Designing a minibinder against a YlbF family regulator

The target is a YlbF family regulator, possibly just one domain of it: MLYTEEIFECIEGAEHINMMLKHSSAYHEYRDSYIEIEQNKEVQQLKRDFLKIKIQYEEVQRFGRYHPDYTKIMMETRKRKKAYDMHPLVVLFKQKETQLQQLLDEIITIVAHAISNEAKVERGNPFFVDHVCSSGCGCS

The starting binder is: MSEEEKSGPERLADRFEKQANKILDEFLKAIEKSGSKKSRKIRKAFLALAKLGEDIIEDLRKIPQ

Predicted complex (target, then binder):
């Protein structure tokens, strides 16, 4: 635990940003959509059906094309994964996940730019600042 | 299929952690090279990112309760 006045100010700023995130619509919508799929019996049955074939899929991956049921298992795995992925609640969850992921990317980019600006002033070398910005600019 | 093994919140937390650690590592390299007159400001910014990263990661992983 850091006790200097400067360090406490940094911690308070970080706590404020996190509090703003937790009150955002993106965060709440993501959390609500995740809870809904976890509590929905139809979605959970589709997930269980997929997990059952996944065990056989992993066996096929190790044994390869000589496995007697190779094609059947590969096709059934794809079918069950598609059934889960296409469920309206799962589609909604993935949309909300992308939305929150974008917000998290924006937060980290803003903080990275603030850090880079402080480092640039201290170093006087713009090439280092460009490298850090490249990392945080969402080139991902 | 490996993405399907982790919960949604775990995937988000892992992705965010990777991004944050990469930026913190690059920032630590900058601190080591700088010999900075204003190392207080740079250290303050580093600690803010580290604290924010820890809080966000913890909150995402708690979503499944």

All structures and binding outcomes here are computed predictions, not measurements.

1. Q: Lys44, in the binder's second helix, has no steady contact with the target. If you tried K44R, what would you anticipate for binding?

A: Essentially no predicted change, so the starting design remains the parent, the best design so far. Arg44 reaches the target's Ile7, but this swap between long, positive side chains seems to add little.

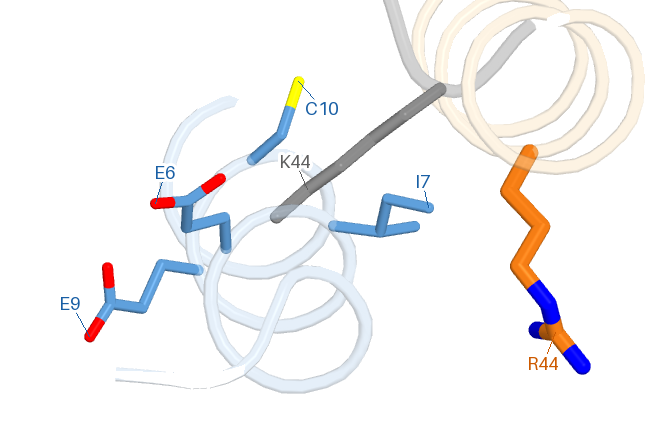
K44R near the target's Glu6, Ile7, Glu9 and Cys10, with the old side chain gray, the new one orange and target residues blue. The close-ups each come from a single predicted structure, whose polar contacts are dashed; the text counts only contacts that most of the models share.

2. Q: Leu12, in the binder's first helix, sits against the target's Tyr30, Glu97, Leu100 and Gln101. Would L12F outcompete the parent?

A: No, it is predicted to lose by a wide margin, and is dropped. The variant cannot be placed reliably on the target. A rigid aromatic ring is probably too bulky for this enclosed site.

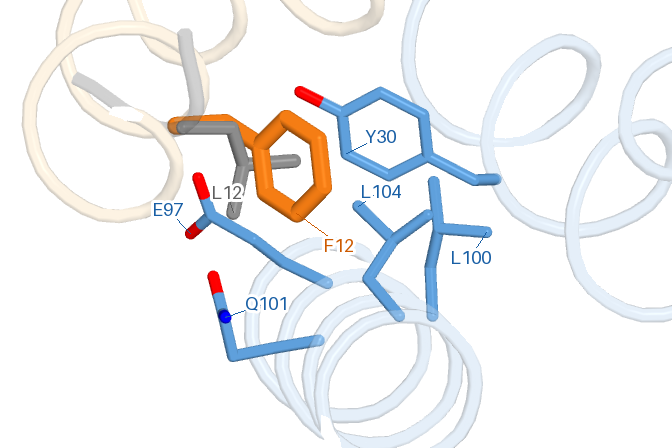
L12F among the target's Tyr30, Glu97, Leu100, Gln101 and Leu104.

3. Q: Binder Leu12 occupies that same site, while Leu52 in the second helix rests on the target's Ile17 and Asn18. Does L12I+L52F improve, impair or maintain binding?

A: It likely impairs it, and the parent stays. No dependable binding arrangement emerges. Isoleucine branches closer to the backbone and phenylalanine needs more room, but this pair cannot show which matters.

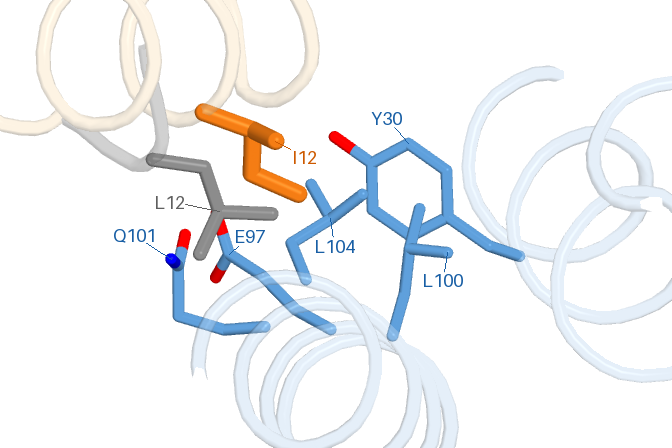
L12I with the target's Tyr30, Glu97, Leu100, Gln101 and Leu104.

4. Q: The binder's Phe16 lies on the target's Leu104 and Ile108, while its Lys22, also in the first helix, has no regular partner. What does F16L+K22R do to affinity?

A: It lowers predicted affinity and is not kept. The modelled complex is uncertain. Leucine may cover the hydrophobic patch less fully than the ring does, though K22R could contribute.

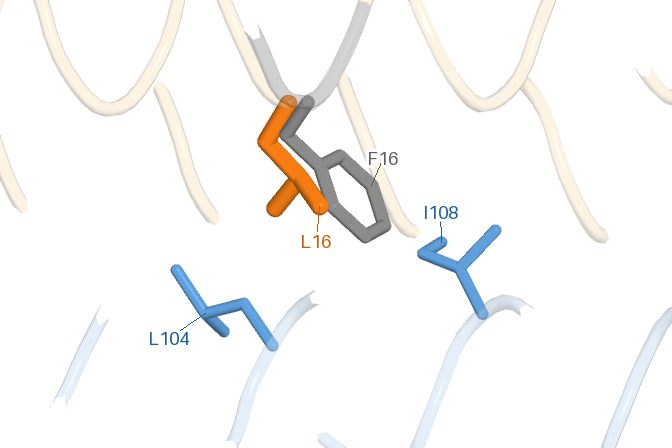
F16L beside the target's Leu104 and Ile108.

5. Q: Glu4, in the binder's opening loop, forms a salt bridge with the target's Lys81 but lies near the like-charged Asp85. Binder Lys33, in the first helix, makes no lasting contact. Is it true that E4L+K33D would leave binding unaffected?

A: Yes, predicted binding is essentially unaffected, and the parent stands. Leu4 meets the target's Phe50 and Leu51 and makes a backbone hydrogen bond to Lys47, while Asp33 stays free. The loop may simply trade one modest attachment for another.

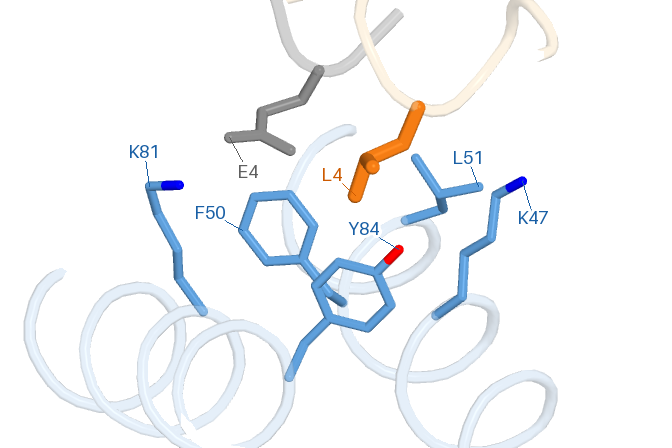
E4L with the target's Lys47, Phe50, Leu51, Lys81 and Tyr84.

6. Q: Pro9, near the start of the binder's first helix, nestles against the target's Tyr30 and Tyr34. What would you expect from P9V?

A: A steep predicted decline, so proline stays. The variant finds no reliable placement. Proline's ring fits well against aromatic faces and restrains the backbone where a helix begins, and valine probably cannot do both jobs.

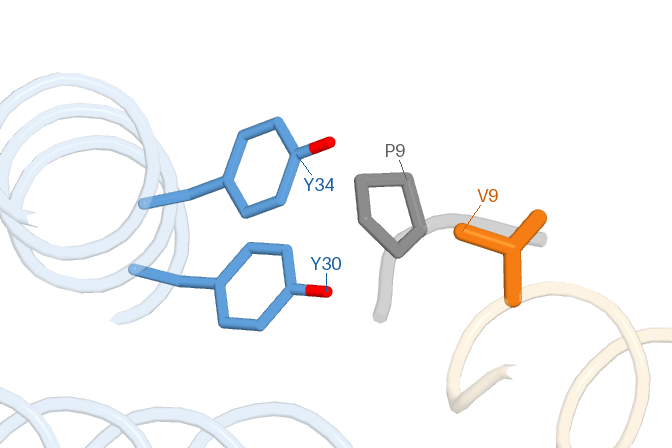
P9V, laid onto the parent's pose, beside the target's Tyr30 and Tyr34.

7. Q: Lys51, in the binder's second helix, has no consistent contact with the target. Would K51R beat the parent?

A: No, it would plausibly lose, and it is discarded. Its position on the target becomes uncertain. The charge is conserved, and the contacts do not explain the decline.

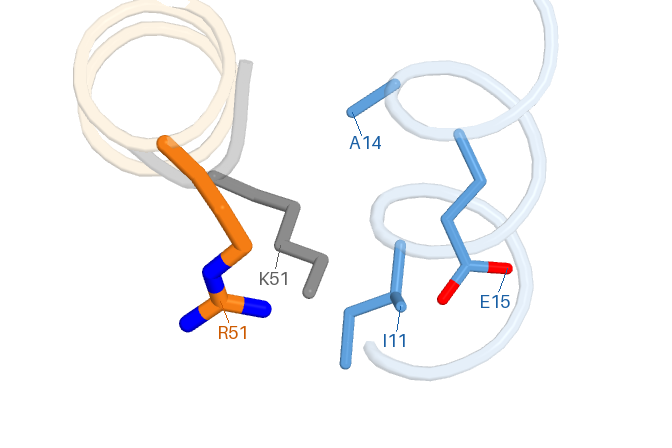
K51R, laid onto the parent's pose, near the target's Ile11, Ala14 and Glu15.

8. Q: The binder's Ala30, in the first helix, has no steady target contact, and its Pro64, at the end of the second, touches the target's Tyr34. Would you estimate that A30L+P64A improves, impairs or maintains binding?

A: It likely improves it greatly, and becomes the new parent. Ala64 still touches Tyr34 and Leu30 has no firm partner, so these contacts do not account for the gain. Removing proline may steady the helix end, or leucine may support the binder's fold; the two cannot be separated here.

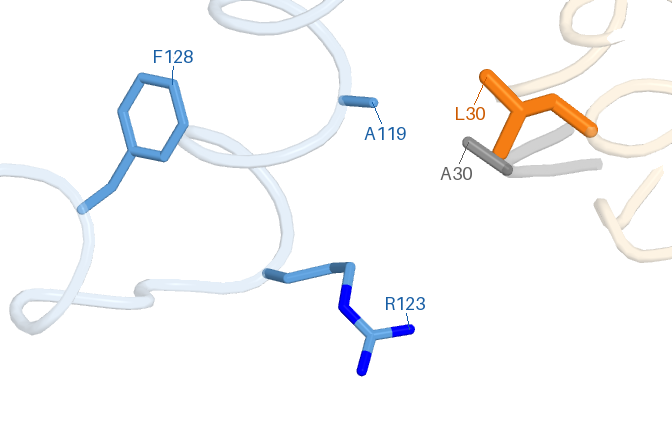
A30L near the target's Ala119, Arg123 and Phe128.

9. Q: The binder's Ser7, in the opening loop, and Ala64 both touch the target's Tyr34, while its Leu60, in the second helix, rests on the target's Leu104. How does S7F+L60A+A64L affect affinity?

A: It lowers predicted affinity sharply and is rejected. No trustworthy complex forms in the model. Two larger side chains may crowd Tyr34 and Ala60 may leave a hydrophobic gap, but no single mutation can be blamed.

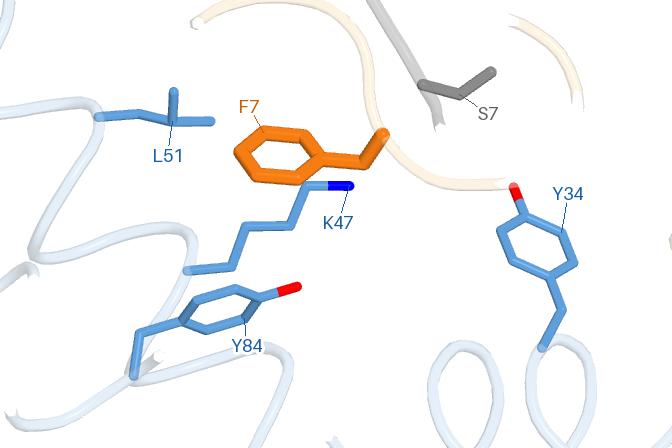
S7F with the target's Tyr34, Lys47, Leu51 and Tyr84.

10. Q: Gly53, within the binder's second helix, makes no steady target contact. Would G53F leave binding as it is?

A: No, predicted binding rises, and this variant becomes the parent. Phe53 packs against the target's Val111. Binder Leu30 now reaches the target's Glu118, Ala119 and Glu122, although binder Ile56 loses the target's Leu21. The ring probably fills an empty hydrophobic space, and replacing glycine should also firm up the helix.

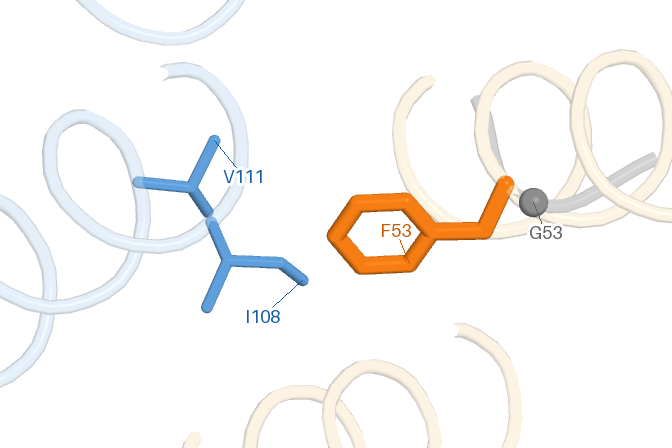
G53F beside the target's Ile108 and Val111.

11. Q: Binder Gly8 hydrogen-bonds through its backbone to the target's Tyr30, and binder Leu12 contacts the target's Tyr30, Glu97, Leu100 and Gln101. Binder Lys38, in the second helix, touches the target's Met1. What outcome would you anticipate from G8D+L12V+K38F?

A: Essentially no predicted change, and the parent is retained. Asp8 meets the target's Phe93 but approaches the like-charged Glu97, Val12 keeps only Glu97, and Phe38 has no steady partner. Binder Ser7 and Ala64 also lose the target's Tyr34. The contacts do not explain why so many losses are tolerated.

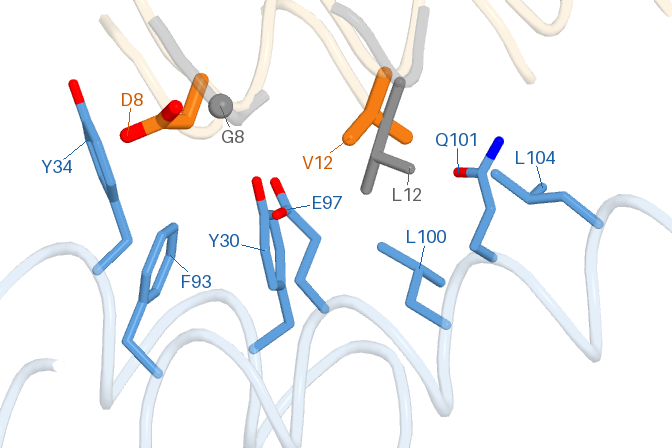
L12V and G8D with the target's Tyr30, Tyr34, Phe93, Glu97, Leu100, Gln101 and Leu104.

12. Q: Neither Lys29 nor Lys33, late in the binder's first helix, holds on to the target. Would K29V+K33R outcompete the parent?

A: Plausibly not; they look evenly matched, so the parent stays. Val29 remains free, Arg33 only grazes the target's Glu122, and binder Glu4 gains a salt bridge to the target's Lys54. Both mutated sites seem too peripheral to matter much.

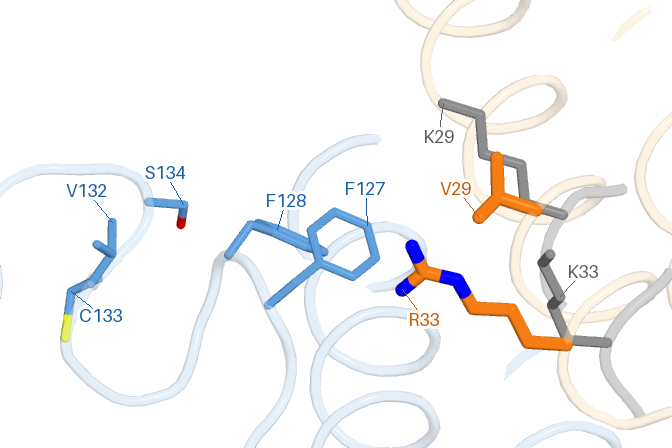
K33R and K29V near the target's Phe127, Phe128, Val132, Cys133 and Ser134.

13. Q: Binder Leu12 sits in its site by the target's Tyr30 and Leu100, and binder Leu30 lies on the target's Glu118, Ala119 and Glu122. Binder Ala48, in the second helix, brushes the target's Ile11 and Glu15. Does L12I+L30F+A48N improve, impair or maintain binding?

A: It likely maintains it, and is not adopted. Ile12 contacts the target's Leu100, Gln101 and Leu104, Phe30 contacts Ile7, Ala119 and Glu122, and Asn48 skims Glu15. Binder Phe27 loses the target's Ile7. Isoleucine's acceptance here casts suspicion on L52F in variant 3, though the parent has since changed.

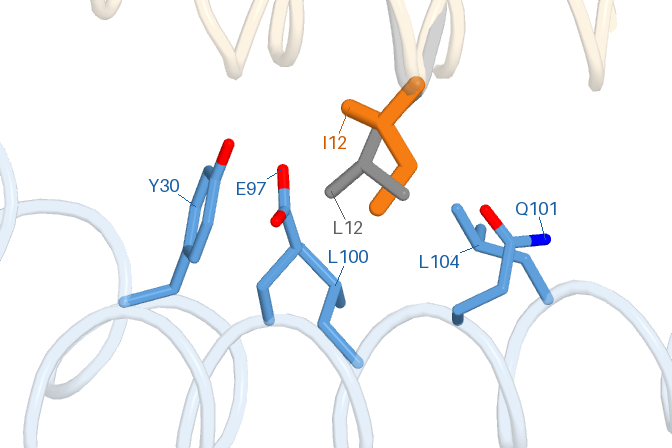
L12I among the target's Tyr30, Glu97, Leu100, Gln101 and Leu104.

14. Q: Glu26, in the binder's first helix, makes only glancing contact with the target's Ile115. What does E26M do to affinity?

A: Nothing meaningful; predicted affinity holds steady and the parent remains. Met26 touches Ile115 just as lightly, so its hydrophobic chain probably buries too little surface to help.

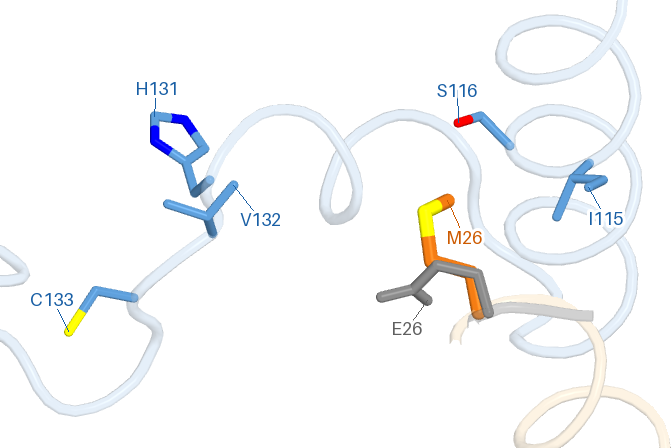
E26M near the target's Ile115, Ser116, His131, Val132 and Cys133.

15. Q: In the binder's first helix, Gln19 touches the target's Ile108. In its second, Ile42 has no steady partner, and Asp59 lies against the target's Lys22 and Tyr27, making a salt bridge to the former and a backbone hydrogen bond with the latter. Is it true that Q19K+I42L+D59L would leave binding unaffected?

A: No, binding is predicted to rise, and all three mutations enter the parent. Lys19 keeps Ile108 and adds a salt bridge to the target's Asp105. Leu42 meets the target's Phe8 and Glu118, while Leu59 gives up the polar bonds and packs on Leu21, Lys22 and Tyr27. Among other shifts, binder Lys38 pairs with the target's Glu118. Better charge matching and wider hydrophobic contact could both help, but their shares are unknown.

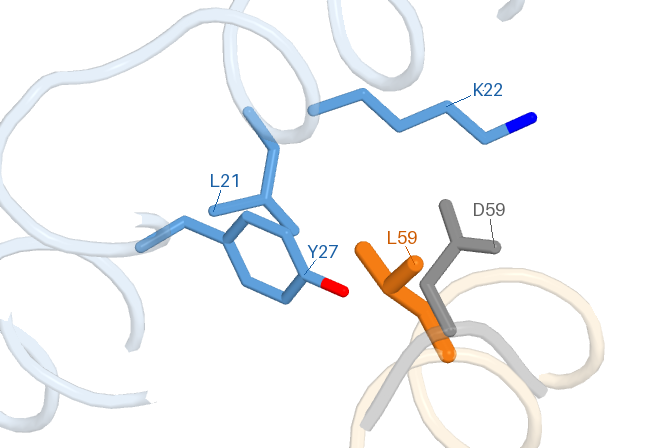
D59L beside the target's Leu21, Lys22 and Tyr27.

16. Q: Binder Gly8 makes its backbone hydrogen bond to the target's Tyr30, and binder Lys44 has no lasting contact. What would you expect if you tried G8A+K44R?

A: Essentially no predicted change, so the parent is kept. Ala8 exchanges the hydrogen bond for contact with the target's Phe93, and Arg44 stays free. Binder Arg15 gains a salt bridge to the target's Glu97 but, like binder Leu12, loses the target's Gln101. The small gains and losses may cancel.

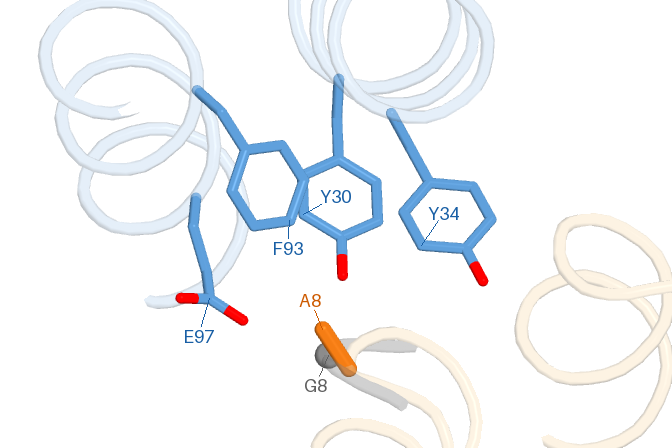
G8A with the target's Tyr30, Tyr34, Phe93 and Glu97.

17. Q: Binder Pro9 rests on the target's Tyr30 and Tyr34, binder Phe16 covers the target's Leu104 and Ile108, and binder Lys33 is unengaged. Would P9N+F16L+K33L outdo the parent?

A: No, it would plausibly lose badly, and is set aside. The model offers no reliable placement. Earlier substitutions at position 33 were tolerated, so losing the proline ring, the phenyl ring or both is the likelier cause.

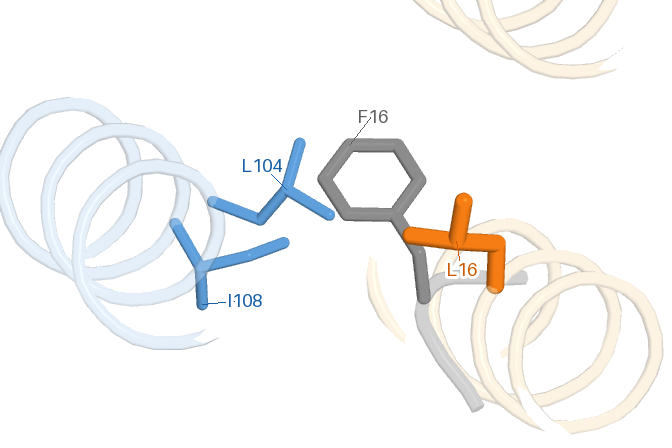
F16L, laid onto the parent's pose, beside the target's Leu104 and Ile108.

18. Q: Binder Lys38 forms salt bridges with the target's Glu118 and Glu122, while binder Lys44 has no steady partner. Does K38R+K44R improve, impair or maintain binding?

A: It likely maintains it, leaving the parent in place. Arg38 keeps both bridges and Arg44 remains free, though binder Ala45 loses the target's Phe8 and binder Asp55 loses its hydrogen bond to the target's Asn18. Either positive side chain appears to suit the acidic pair.

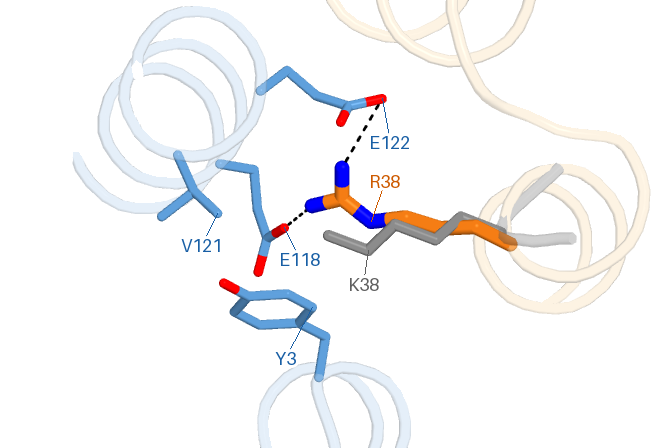
K38R with the target's Tyr3, Glu118, Val121 and Glu122.

19. Q: Binder Glu4 now only brushes the target's Lys54, and binder Pro9 sits against the target's Tyr30 and Tyr34. What does E4A+P9M do to affinity?

A: It lowers predicted affinity greatly and is not kept. Ala4 grazes the target's Leu51 and Lys54, and Met9 still touches both tyrosines, with a backbone hydrogen bond to Tyr30. However, binder Gly8 loses its bond to that tyrosine, and binder Ser7 loses Tyr34. Since position 4 accepted leucine earlier, the loss of proline's rigid shape is the main suspect.

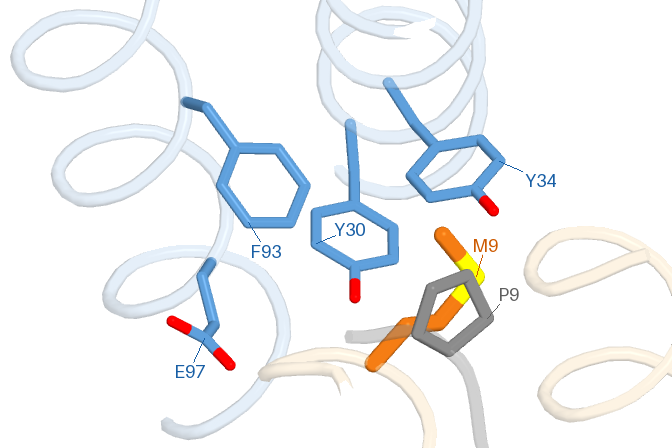
P9M with the target's Tyr30, Tyr34, Phe93 and Glu97.

The best design is variant 15, which carries Q19K+A30L+I42L+G53F+D59L+P64A and is predicted to bind far better than the starting binder: MSEEEKSGPERLADRFEKKANKILDEFLKLIEKSGSKKSRKLRKAFLALAKLFEDIIELLRKIAQ

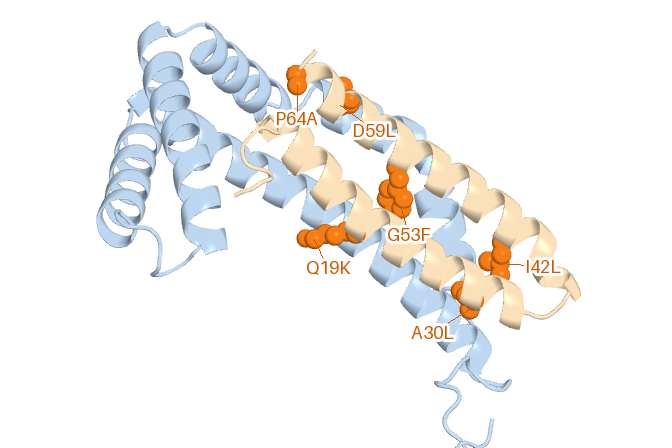
The final complex, with the target pale blue, the binder pale orange and side chains that differ from the start as orange spheres.

What does this target want from a binder? The predictions favor two helices presenting a broad hydrophobic face. On the first, Pro9 fits the target's Tyr30 and Tyr34, a medium aliphatic residue at 12 sits by the target's Leu100, and Phe16 and Ile23 cover the target's Leu104, Ile108 and Val111. Binder Phe27 and Leu30 extend this face toward the target's Ile115 and Ala119.

On the second helix, Phe53 against the target's Val111 is the one predicted gain traced to a single mutation. Leucines at 42, 49, 52, 59 and 60, with Ile56 and Ile63, supply nonpolar contact from the target's Phe8 to its Tyr34, and small Ala64 finishes the helix. At the margins, positive side chains at binder positions 15 and 19 complement the target's Asp105, and one at 38 suits its Glu118 and Glu122.

The predictions argue against replacing the binder's Pro9, placing phenylalanine at 12 or, for unclear reasons, using arginine at 51. With less certainty, because these mutations came in combinations, they disfavor shrinking Phe16 or Leu60, enlarging Leu52, and adding bulk at 7 and 64. The substitutions tried at peripheral binder positions 26, 29, 33 and 44 offer no predicted benefit.